The target is a polymerase nucleotidyl transferase domain-containing protein from Bacteroidota.

Target sequence: MKKNREIVLNAIRSTLSQIAPAGTKVVLFGSRARGDARDDSDWDILIILDKTKLEADDYDNISYPLRELGWKLKECINPVMYTLKDWMKYSFSPFYHNVTNEGIILL

Starting nanobody, numbered sequentially along the chain: ELQLVESGGGLVQAGGSLTVSCAASGFISNINYIGWSRQAPGKERELVAMILSEDEIIYADTVEGRFTISRDNAKNTLYLQMNSLKPEDTAMYYCVAINDDWGVVRIPNNRYWGQGTQVTVSG

The two are predicted to dock like this:
């Protein structure tokens, strides 16, 4: 049985509410945000942490639980992490432009 | 309506210094970040410097240590002090303001630009 889009997004939101530090911004981007996704498309998740530098524990505590959630749901959840500083530093990149035009705020 | 007006550009010799300024007028709620970008001929626009908070400032790697961004809140004016100028710094310099929260998406006009001021470094 195929997962409903909102079921998957609510599971992602629930997981992030438990694990994400205060001030974290989370954005769905890519085909799932545009509305043109196939059933097997990735769930591309941008995570912006309000800190100065990414540390190994950020991947272990945030990215890995989201990937594990994807495995349990039989979905490919693809987290991409930035600090606020790095996100703004690359604010003229094509990636930044695409996310800000198409993205959906999750958290 | 927010208006951003740059000034202070000009011709300067390599190794010299120049300060450009940006006067802000009008009103837009939730302007969170203000800074400078530049565009050299035939190149894409790039970030030069940006103030995220009183204590957090971004500089592009190519200008760090040479350029200093500052703000005078009483005059609603943003400054960029440029030292040790190189021919590669030749560009149109734009003041940029970003409305609301970093990462805000699906807002059609979340970035505001001035008309720019030309800086030419001869060498």
């Amino acid at each position: 049985m195929k997962k409903n889009r909102e079921i998957v997004l609510n599971a992602i939101r629930s997981t992030l509410s438990q694990i994400a530090p205060a001030g974290t911004k989370v954005v769905l981007f890519g085909s799932r945000a545009r509305g043109d996704a196939r059933d097997d498309s990735d769930w591309d998740i941008l995570i912006i942490l309000d800190k100065t530098k990414l540390e190994a524990d950020d991947y272990d505590n945030i990215s890995y639980p989201l990937r594990e959630l994807g495995w349990k749901l039989k979905e490919c959840i693809n987290p991409v992490m930035y600090t606020l500083k790095d996100w703004m530093k690359y604010s003229f990149s094509p990636f930044y432009h695409n996310v800000t035009n198409e993205g959906i705020i999750l958290l | 309506e927010l208006q951003l007006v740059e000034s202070g550009g000009g011709l300067v010799q390599a190794g010299g210094s120049l300060t450009v300024s940006c006067a802000a007028s009008g009103f837009i709620s939730n302007i969170n970040y203000i800074g400078w970008s530049r565009q050299a001929p035939g190149k894409e626009r790039e970030l030069v410097a940006m103030i995220l908070s009183e204590d957090e400032i971004i500089y592009a790697d190519t200008v760090e240590g040479r350029f200093t961004i500052s703000r005078d809140n009483a005059k609603n004016t943003l400054y960029l002090q440029m030292n040790s100028l190189k021919p590669e710094d030749t560009a149109m310099y734009y003041c940029v303001a970003i409305n609301d929260d970093w990462g805000v998406v699906r807002i059609p006009n979340n970035r505001y630009w001035g008309q720019g001021t030309q800086v030419t470094v001869s060498g």

All structures and effects on binding described here are computed predictions, and none has been measured in a laboratory.

Step 1 makes the substitution E56D in CDR2 of the starting nanobody, which has no reliable placement on the target and thus no assignable contacts for Glu56. Predicted binding is essentially unchanged. The shorter acidic side chain leaves the placement unresolved, and the starting design remains the template, the best design so far and the basis for the next step.

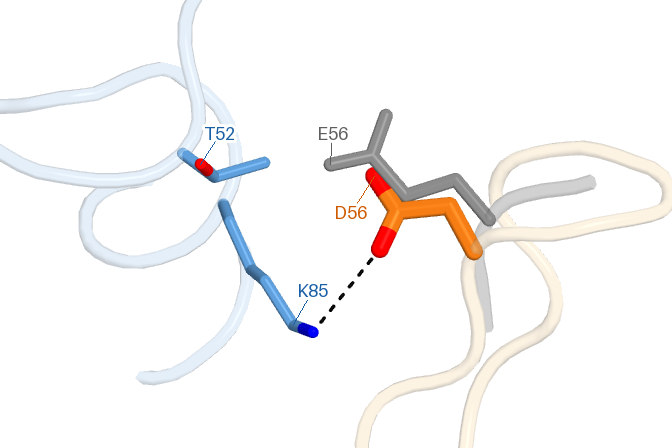
E56D with target Thr52 and Lys85, showing the old side chain in gray, the new one in orange and target residues in blue. Dashes in these pictures mark polar contacts in a single prediction; the text counts only contacts that most of the models share.

Step 2 introduces V104G in CDR3, where Val104 likewise has no defined partner. The substitution is predicted to boost binding and enters the template. The nanobody now settles on a definite site, with Gly104 grazing target Ile105. So slight a contact suggests that the benefit comes from removing a branched side chain or freeing the loop's backbone.

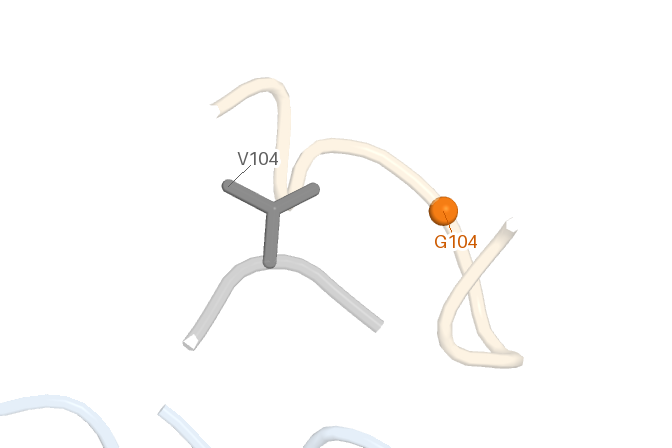
V104G, with no target residue near enough to be drawn.

Step 3 tests I58D/R106Y. In CDR2, Ile58 rests against target Lys85, Met88 and Lys89, while Arg106 in CDR3 hydrogen-bonds to the backbone of target Glu102 and lies against target Ile104. The pair is predicted to diminish binding sharply and is discarded. The variant can no longer be placed reliably. Either a charge in place of nonpolar packing or the loss of the arginine's hydrogen bond could be responsible.

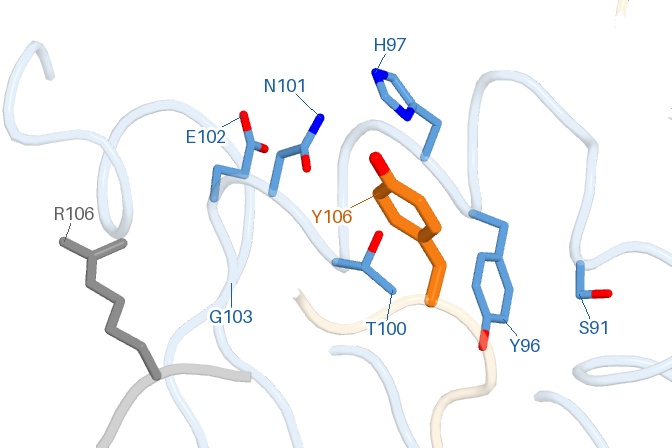
R106Y superimposed on the template complex, near target Thr100, Asn101, Glu102 and Gly103.

Step 4 applies L52Y/Y59F to CDR2, where Leu52 contacts target Met88 and Tyr59 only brushes target Lys89. Predicted binding diminishes, so the template stands. No dependable pose emerges. Tyrosine may be too bulky for the space beside the methionine, although the hydroxyl removed at position 59 may also matter.

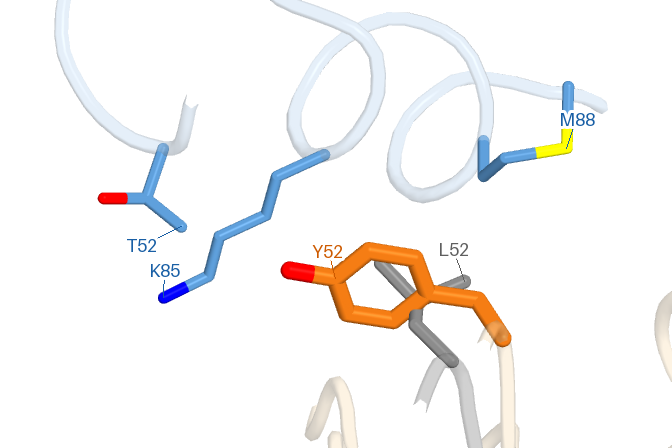
L52Y with target Thr52, Lys85 and Met88.

In step 5, I58V trims the isoleucine that lies on target Lys85, Met88 and Lys89. Binding is predicted to stay about the same, and the substitution is not carried forward. Val58 keeps both lysine contacts but no longer reaches the methionine, which suggests that this particular contact is dispensable.

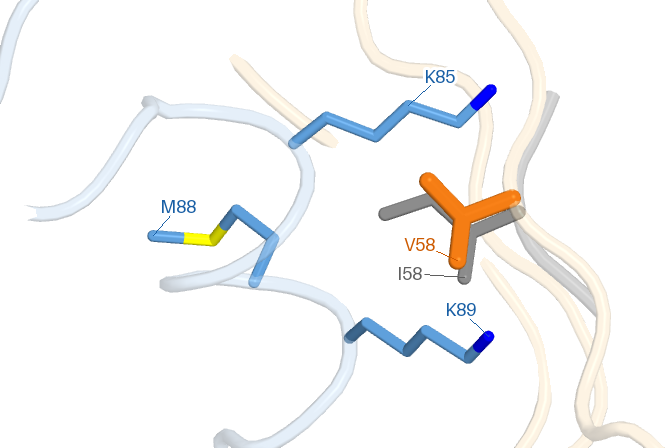
I58V with target Lys85, Met88 and Lys89.

Step 6 makes N109E at a CDR3 asparagine with no consistent target contact. A boost in binding is predicted, and Glu109 joins the template. It makes marginal contact with target Thr100. The longer side chain may reach the surface more easily, but no salt bridge appears that would point to a role for its charge.

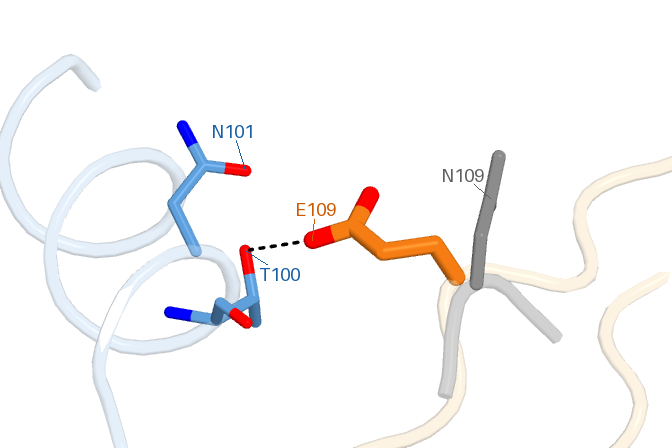
N109E with target Thr100 and Asn101.

Step 7 reverses two CDR3 charges with E109R/R111D. Glu109 lightly touches target Thr100, and Arg111 forms a hydrogen bond to the backbone of target Ser91. This combination is predicted to diminish binding greatly and is dropped. The nanobody loses its defined position. Aspartate is short and cannot donate a side-chain hydrogen bond as arginine does, a plausible cause that cannot be separated from the reversal at position 109.

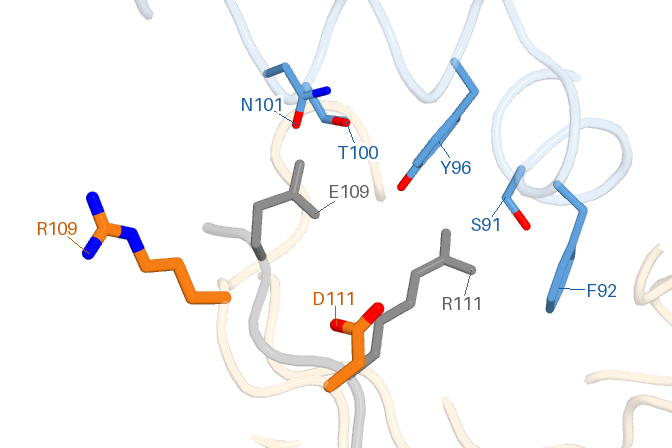
E109R/R111D superimposed on the template complex, with target Ser91, Phe92, Tyr96, Thr100 and Asn101.

Step 8 neutralizes the same residues, the partners of target Thr100 and Ser91, with E109A/R111Q. The prediction is diminished binding, and the template is retained. Ala109 has no stable contact, whereas Gln111 preserves the bond to target Ser91 and leans on target Phe92. Elsewhere, binder Asp100 gains a salt bridge with target Lys25, and binder Asn110 a hydrogen bond to target Tyr96. However, binder Arg45 and Glu56 part from target Phe92 and Lys85, respectively. The interface appears to shift, with the new polar contacts failing to make up for lost packing.

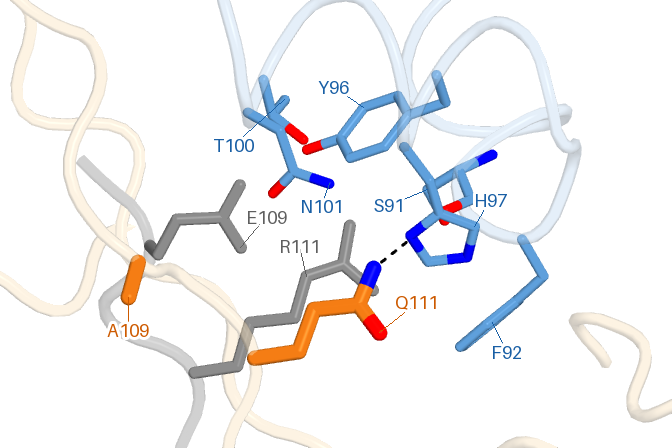
E109A/R111Q with target residues including Ser91, Phe92, Tyr96 and Thr100.

Step 9 introduces D100V/G104R in CDR3, where Asp100 and Gly104 just reach target Lys25 and Ile105, respectively. Together they are predicted to boost binding, and both are kept. Val100 grazes target Tyr96, and Arg104 touches target Ile105 as lightly as glycine does. These contacts do not explain the gain. The acceptance of arginine does suggest that step 2 owed more to removing valine than to any special flexibility of glycine.

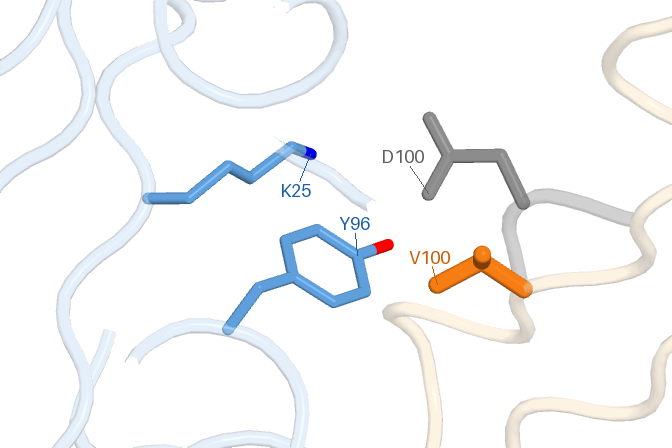
D100V with target Lys25 and Tyr96.

Step 10 combines Y33R/R111G, replacing a CDR1 tyrosine that sits against target Met88 and the arginine that packs against target Ser91 and bonds to its backbone. Predicted binding diminishes steeply, and neither substitution is retained. The resulting pose is uncertain, perhaps because an aromatic contact and a hydrogen bond are removed at once.

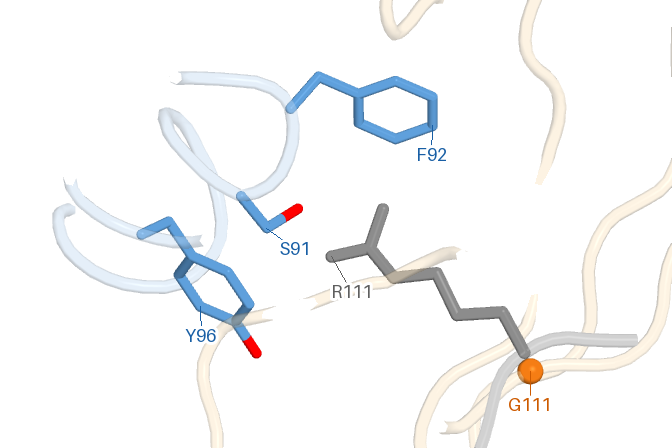
R111G superimposed on the template complex, with target Ser91, Phe92 and Tyr96.

Step 11 tests I58V/P108K. Ile58 still contacts target Lys85, Met88 and Lys89, and Pro108 in CDR3 has no regular partner. The pair is predicted to boost binding and becomes part of the template. Val58 again keeps only the lysines, and Lys108 makes no lasting contact. Nearby, binder Arg106 gains a hydrogen bond to the backbone of target Ala33, and binder Ile107 forms a backbone-to-backbone bond with target Gly103. Since I58V alone is neutral in an earlier template, replacing the rigid proline is the likelier cause, possibly by letting the loop adjust, though P108K is not tested alone.

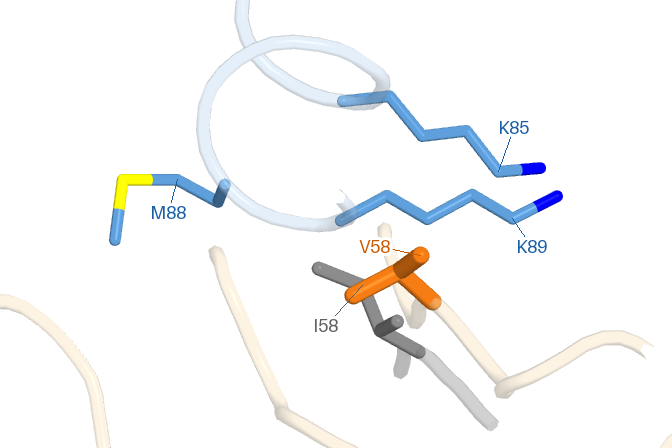
I58V beside target Lys85, Met88 and Lys89.

Step 12 makes R111G by itself, removing the side chain bonded to the backbone of target Ser91. Binding is predicted to diminish severely, so Arg111 stays. Gly111 has no persistent contact with the target. This single substitution shows that the position matters in its own right, probably through the hydrogen bond, although glycine may also loosen the loop.

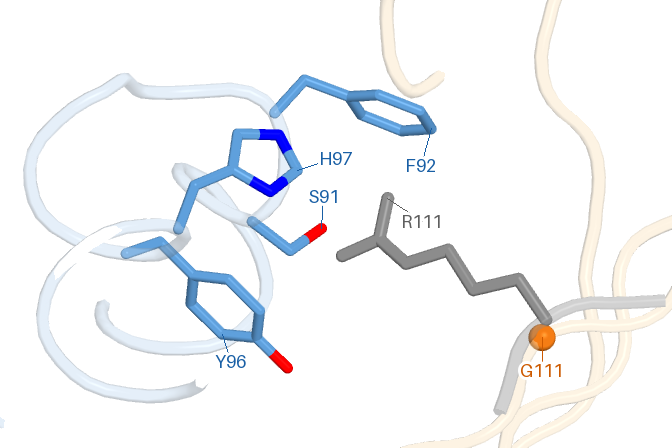
R111G with target Ser91, Phe92, Tyr96 and His97.

In step 13, V105R alters a CDR3 residue whose backbone hydrogen-bonds to that of target Ile105. Predicted binding receives a boost, and the template takes up Arg105. The backbone bond persists, and the new side chain lies near target Arg13, a pairing of like charges that would normally be unfavorable. Binder Arg106 now bonds to the backbone of target Gly103 instead of Ala33, while binder Ile107 loses its bond to that glycine. This rearrangement may help, but the contacts offer no clear explanation.

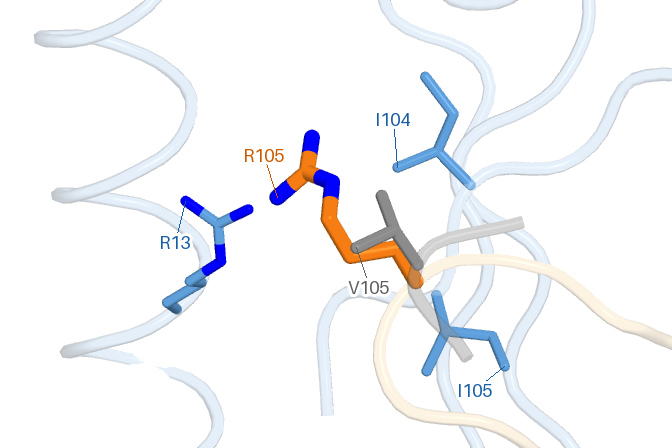
V105R with target Arg13, Ile104 and Ile105.

Step 14 applies Y33L to the tyrosine resting on target Met88. It is predicted to diminish binding and is set aside. Leu33 still meets the methionine, but binder Trp102 loses its packing against target Val27. The aromatic ring may therefore help to position CDR3 in a way that leucine cannot.

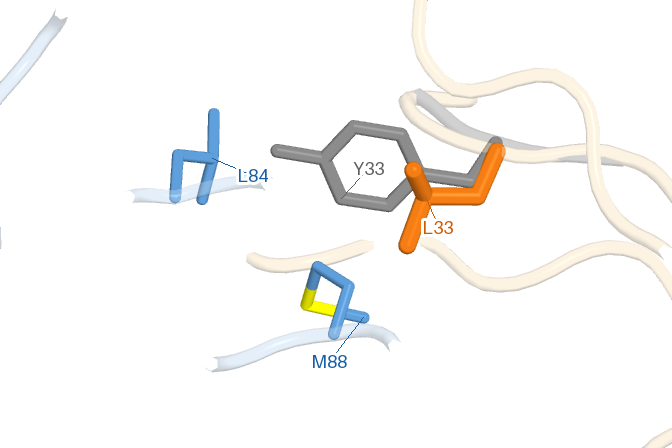
Y33L with target Leu84 and Met88.

Step 15 makes I28L in CDR1, at a residue without sustained target contact. No appreciable change in binding is predicted, and Ile28 remains. Leucine also stays off the target, consistent with a conservative exchange outside the interface.

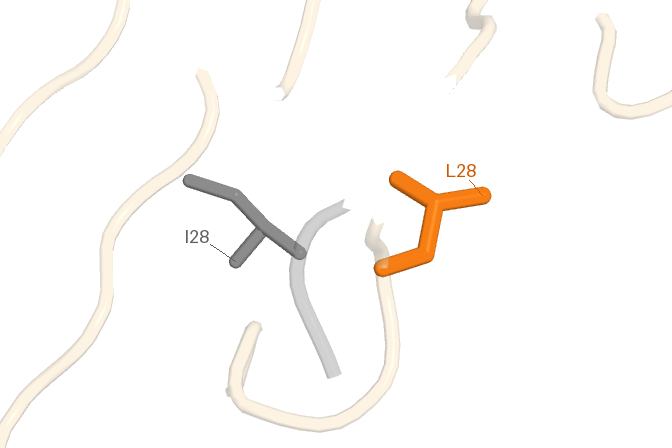
I28L, with no target residue close enough to be shown.

Step 16 makes the same exchange in CDR2, I57L, where the isoleucine skims target Lys85. Predicted binding holds level, leaving the template as it is. Leu57 makes the same glancing contact, so side-chain branching seems to matter little here.

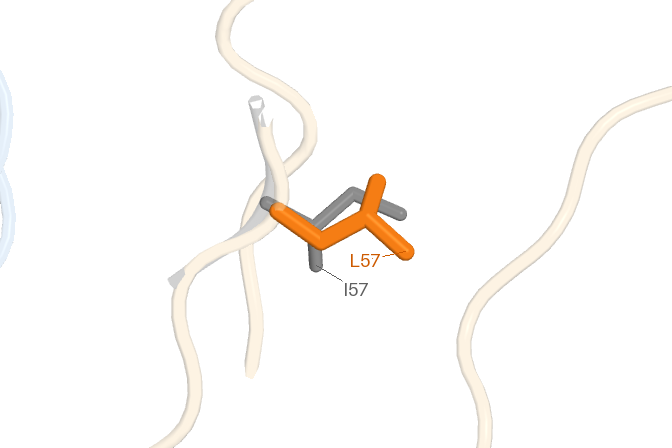
I57L, shown without target residues because none is near enough.

Step 17 introduces G103L/E109Q in CDR3. Gly103 lightly touches target Ile105, and in the current template Glu109 both packs against and hydrogen-bonds to target Tyr96. The substitutions are predicted to diminish binding strongly and are rejected. Gln109 preserves both interactions, while Leu103 finds no stable partner. Binder Met50 and Glu56 lose their packing on target Met88 and Lys85, and binder Arg106 loses its bond to target Gly103. Binder Leu52 picks up target Leu84, and binder Glu56 approaches the like-charged target Asp50. A bulky replacement for glycine may reshape the loop and shift the nanobody, though the lost charge at position 109 could contribute.

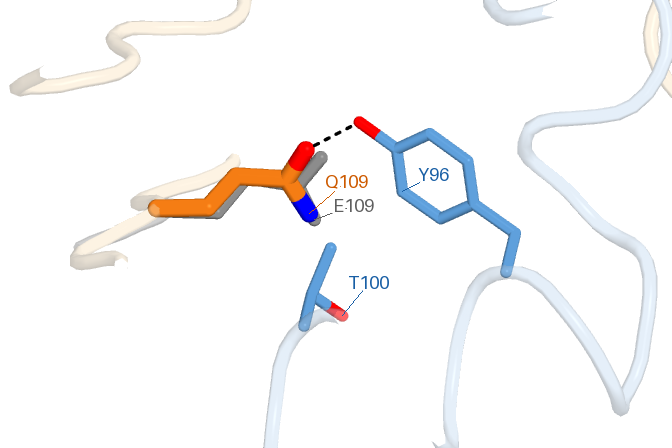
E109Q with target Tyr96 and Thr100.

Step 18 tests I31Y/E56S. Ile31 in CDR1 has no consistent partner, whereas Glu56 lies against target Lys85. The predicted effect on binding is negligible, and neither substitution is adopted. Neither Tyr31 nor Ser56 engages the target steadily, suggesting that the glutamate's contact contributes little.

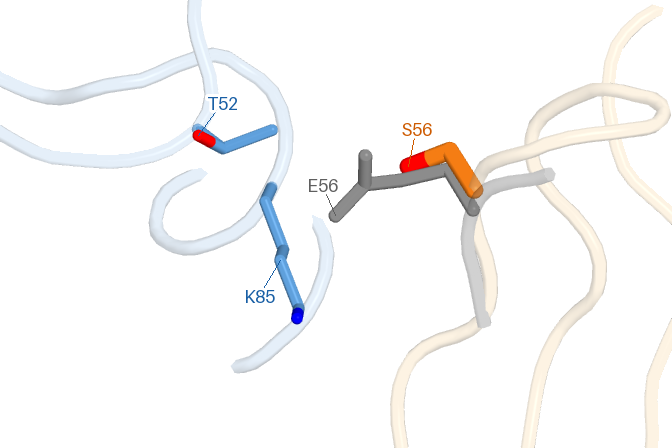
E56S with target Thr52 and Lys85.

Step 19 applies L52F/E109P to the leucine now packed against target Lys85 and Met88 and the glutamate bonded to and lying on target Tyr96. Greatly diminished binding is predicted, and the template is unchanged. The variant has no trustworthy placement. Phenylalanine may crowd position 52, as proposed for tyrosine, while proline removes a hydrogen-bonding side chain and constrains CDR3. Their separate effects are unresolved.

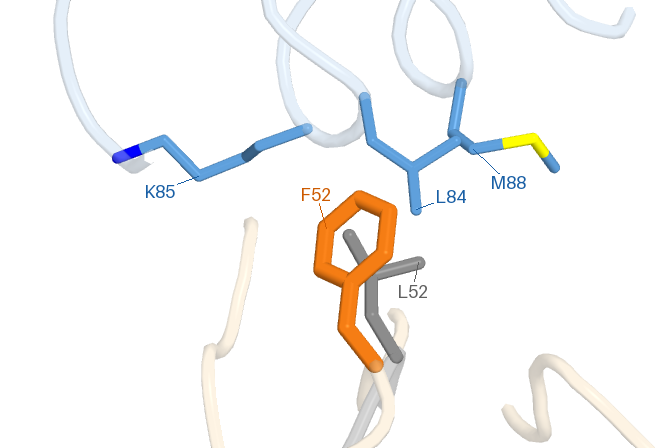
L52F with target Leu84, Lys85 and Met88.

The best design overall is the template from step 13, which carries I58V/D100V/V104R/V105R/P108K/N109E relative to the start. These substitutions together are predicted to boost binding greatly, and the interface is modelled with confidence.

Final sequence: ELQLVESGGGLVQAGGSLTVSCAASGFISNINYIGWSRQAPGKERELVAMILSEDEIVYADTVEGRFTISRDNAKNTLYLQMNSLKPEDTAMYYCVAINVDWGRRRIKENRYWGQGTQVTVSG

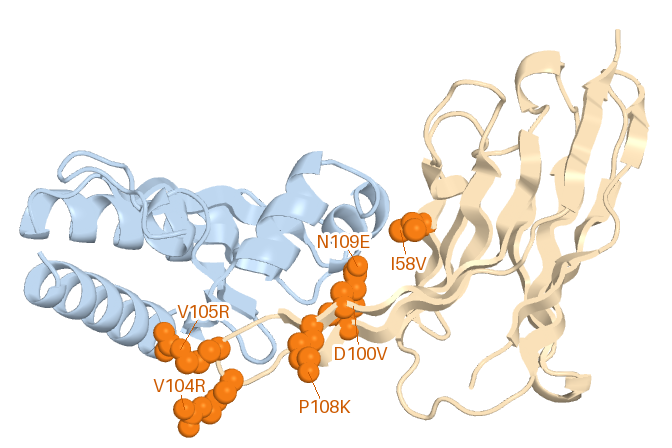
The final complex, with the target in pale blue, the binder in pale orange and side chains that differ from the start as orange spheres.

The predictions favor a binder that covers two neighboring areas of this target. The first comprises the helical residues Lys85, Met88 and Lys89 and the following loop at Ser91 and Phe92. Binder Tyr33, Met50 and Leu52 surround the target methionine, with tyrosine preferred over leucine at position 33, and either valine or isoleucine at position 58 suits the nonpolar stems of the lysines. The binder's framework also takes part: Ser37, Arg45, Leu47 and Trp113 pack around target Phe92, and Asp61 forms a salt bridge with target Lys89. Binder position 111 favors a long hydrogen-bond donor, arginine in the best designs, directed at the backbone of target Ser91.

The second area, around the target's strands and the helix bearing Tyr96, calls for hydrophobic packing and backbone hydrogen bonds from CDR3. Binder Trp102 and Ile107 cover target Val27 and Ile105, binder Arg105 pairs with the backbone of target Ile105, and binder Arg106 bonds to the backbone of target Glu102 and Gly103. Binder Glu109 supplies a long polar side chain for target Tyr96.

Within the binder, the predictions argue against glycine at 111, leucine at 33 and the original valines at 104 and 105. Less certainly, because the evidence comes from paired substitutions, they disfavor aromatic residues at 52, arginine at 33, aspartate at 58 or 111, bulk at 103, tyrosine at 106, proline at 108 and replacement of Glu109. Binder positions 28, 31, 56 and 57 tolerate the substitutions tried, with little change in predicted binding.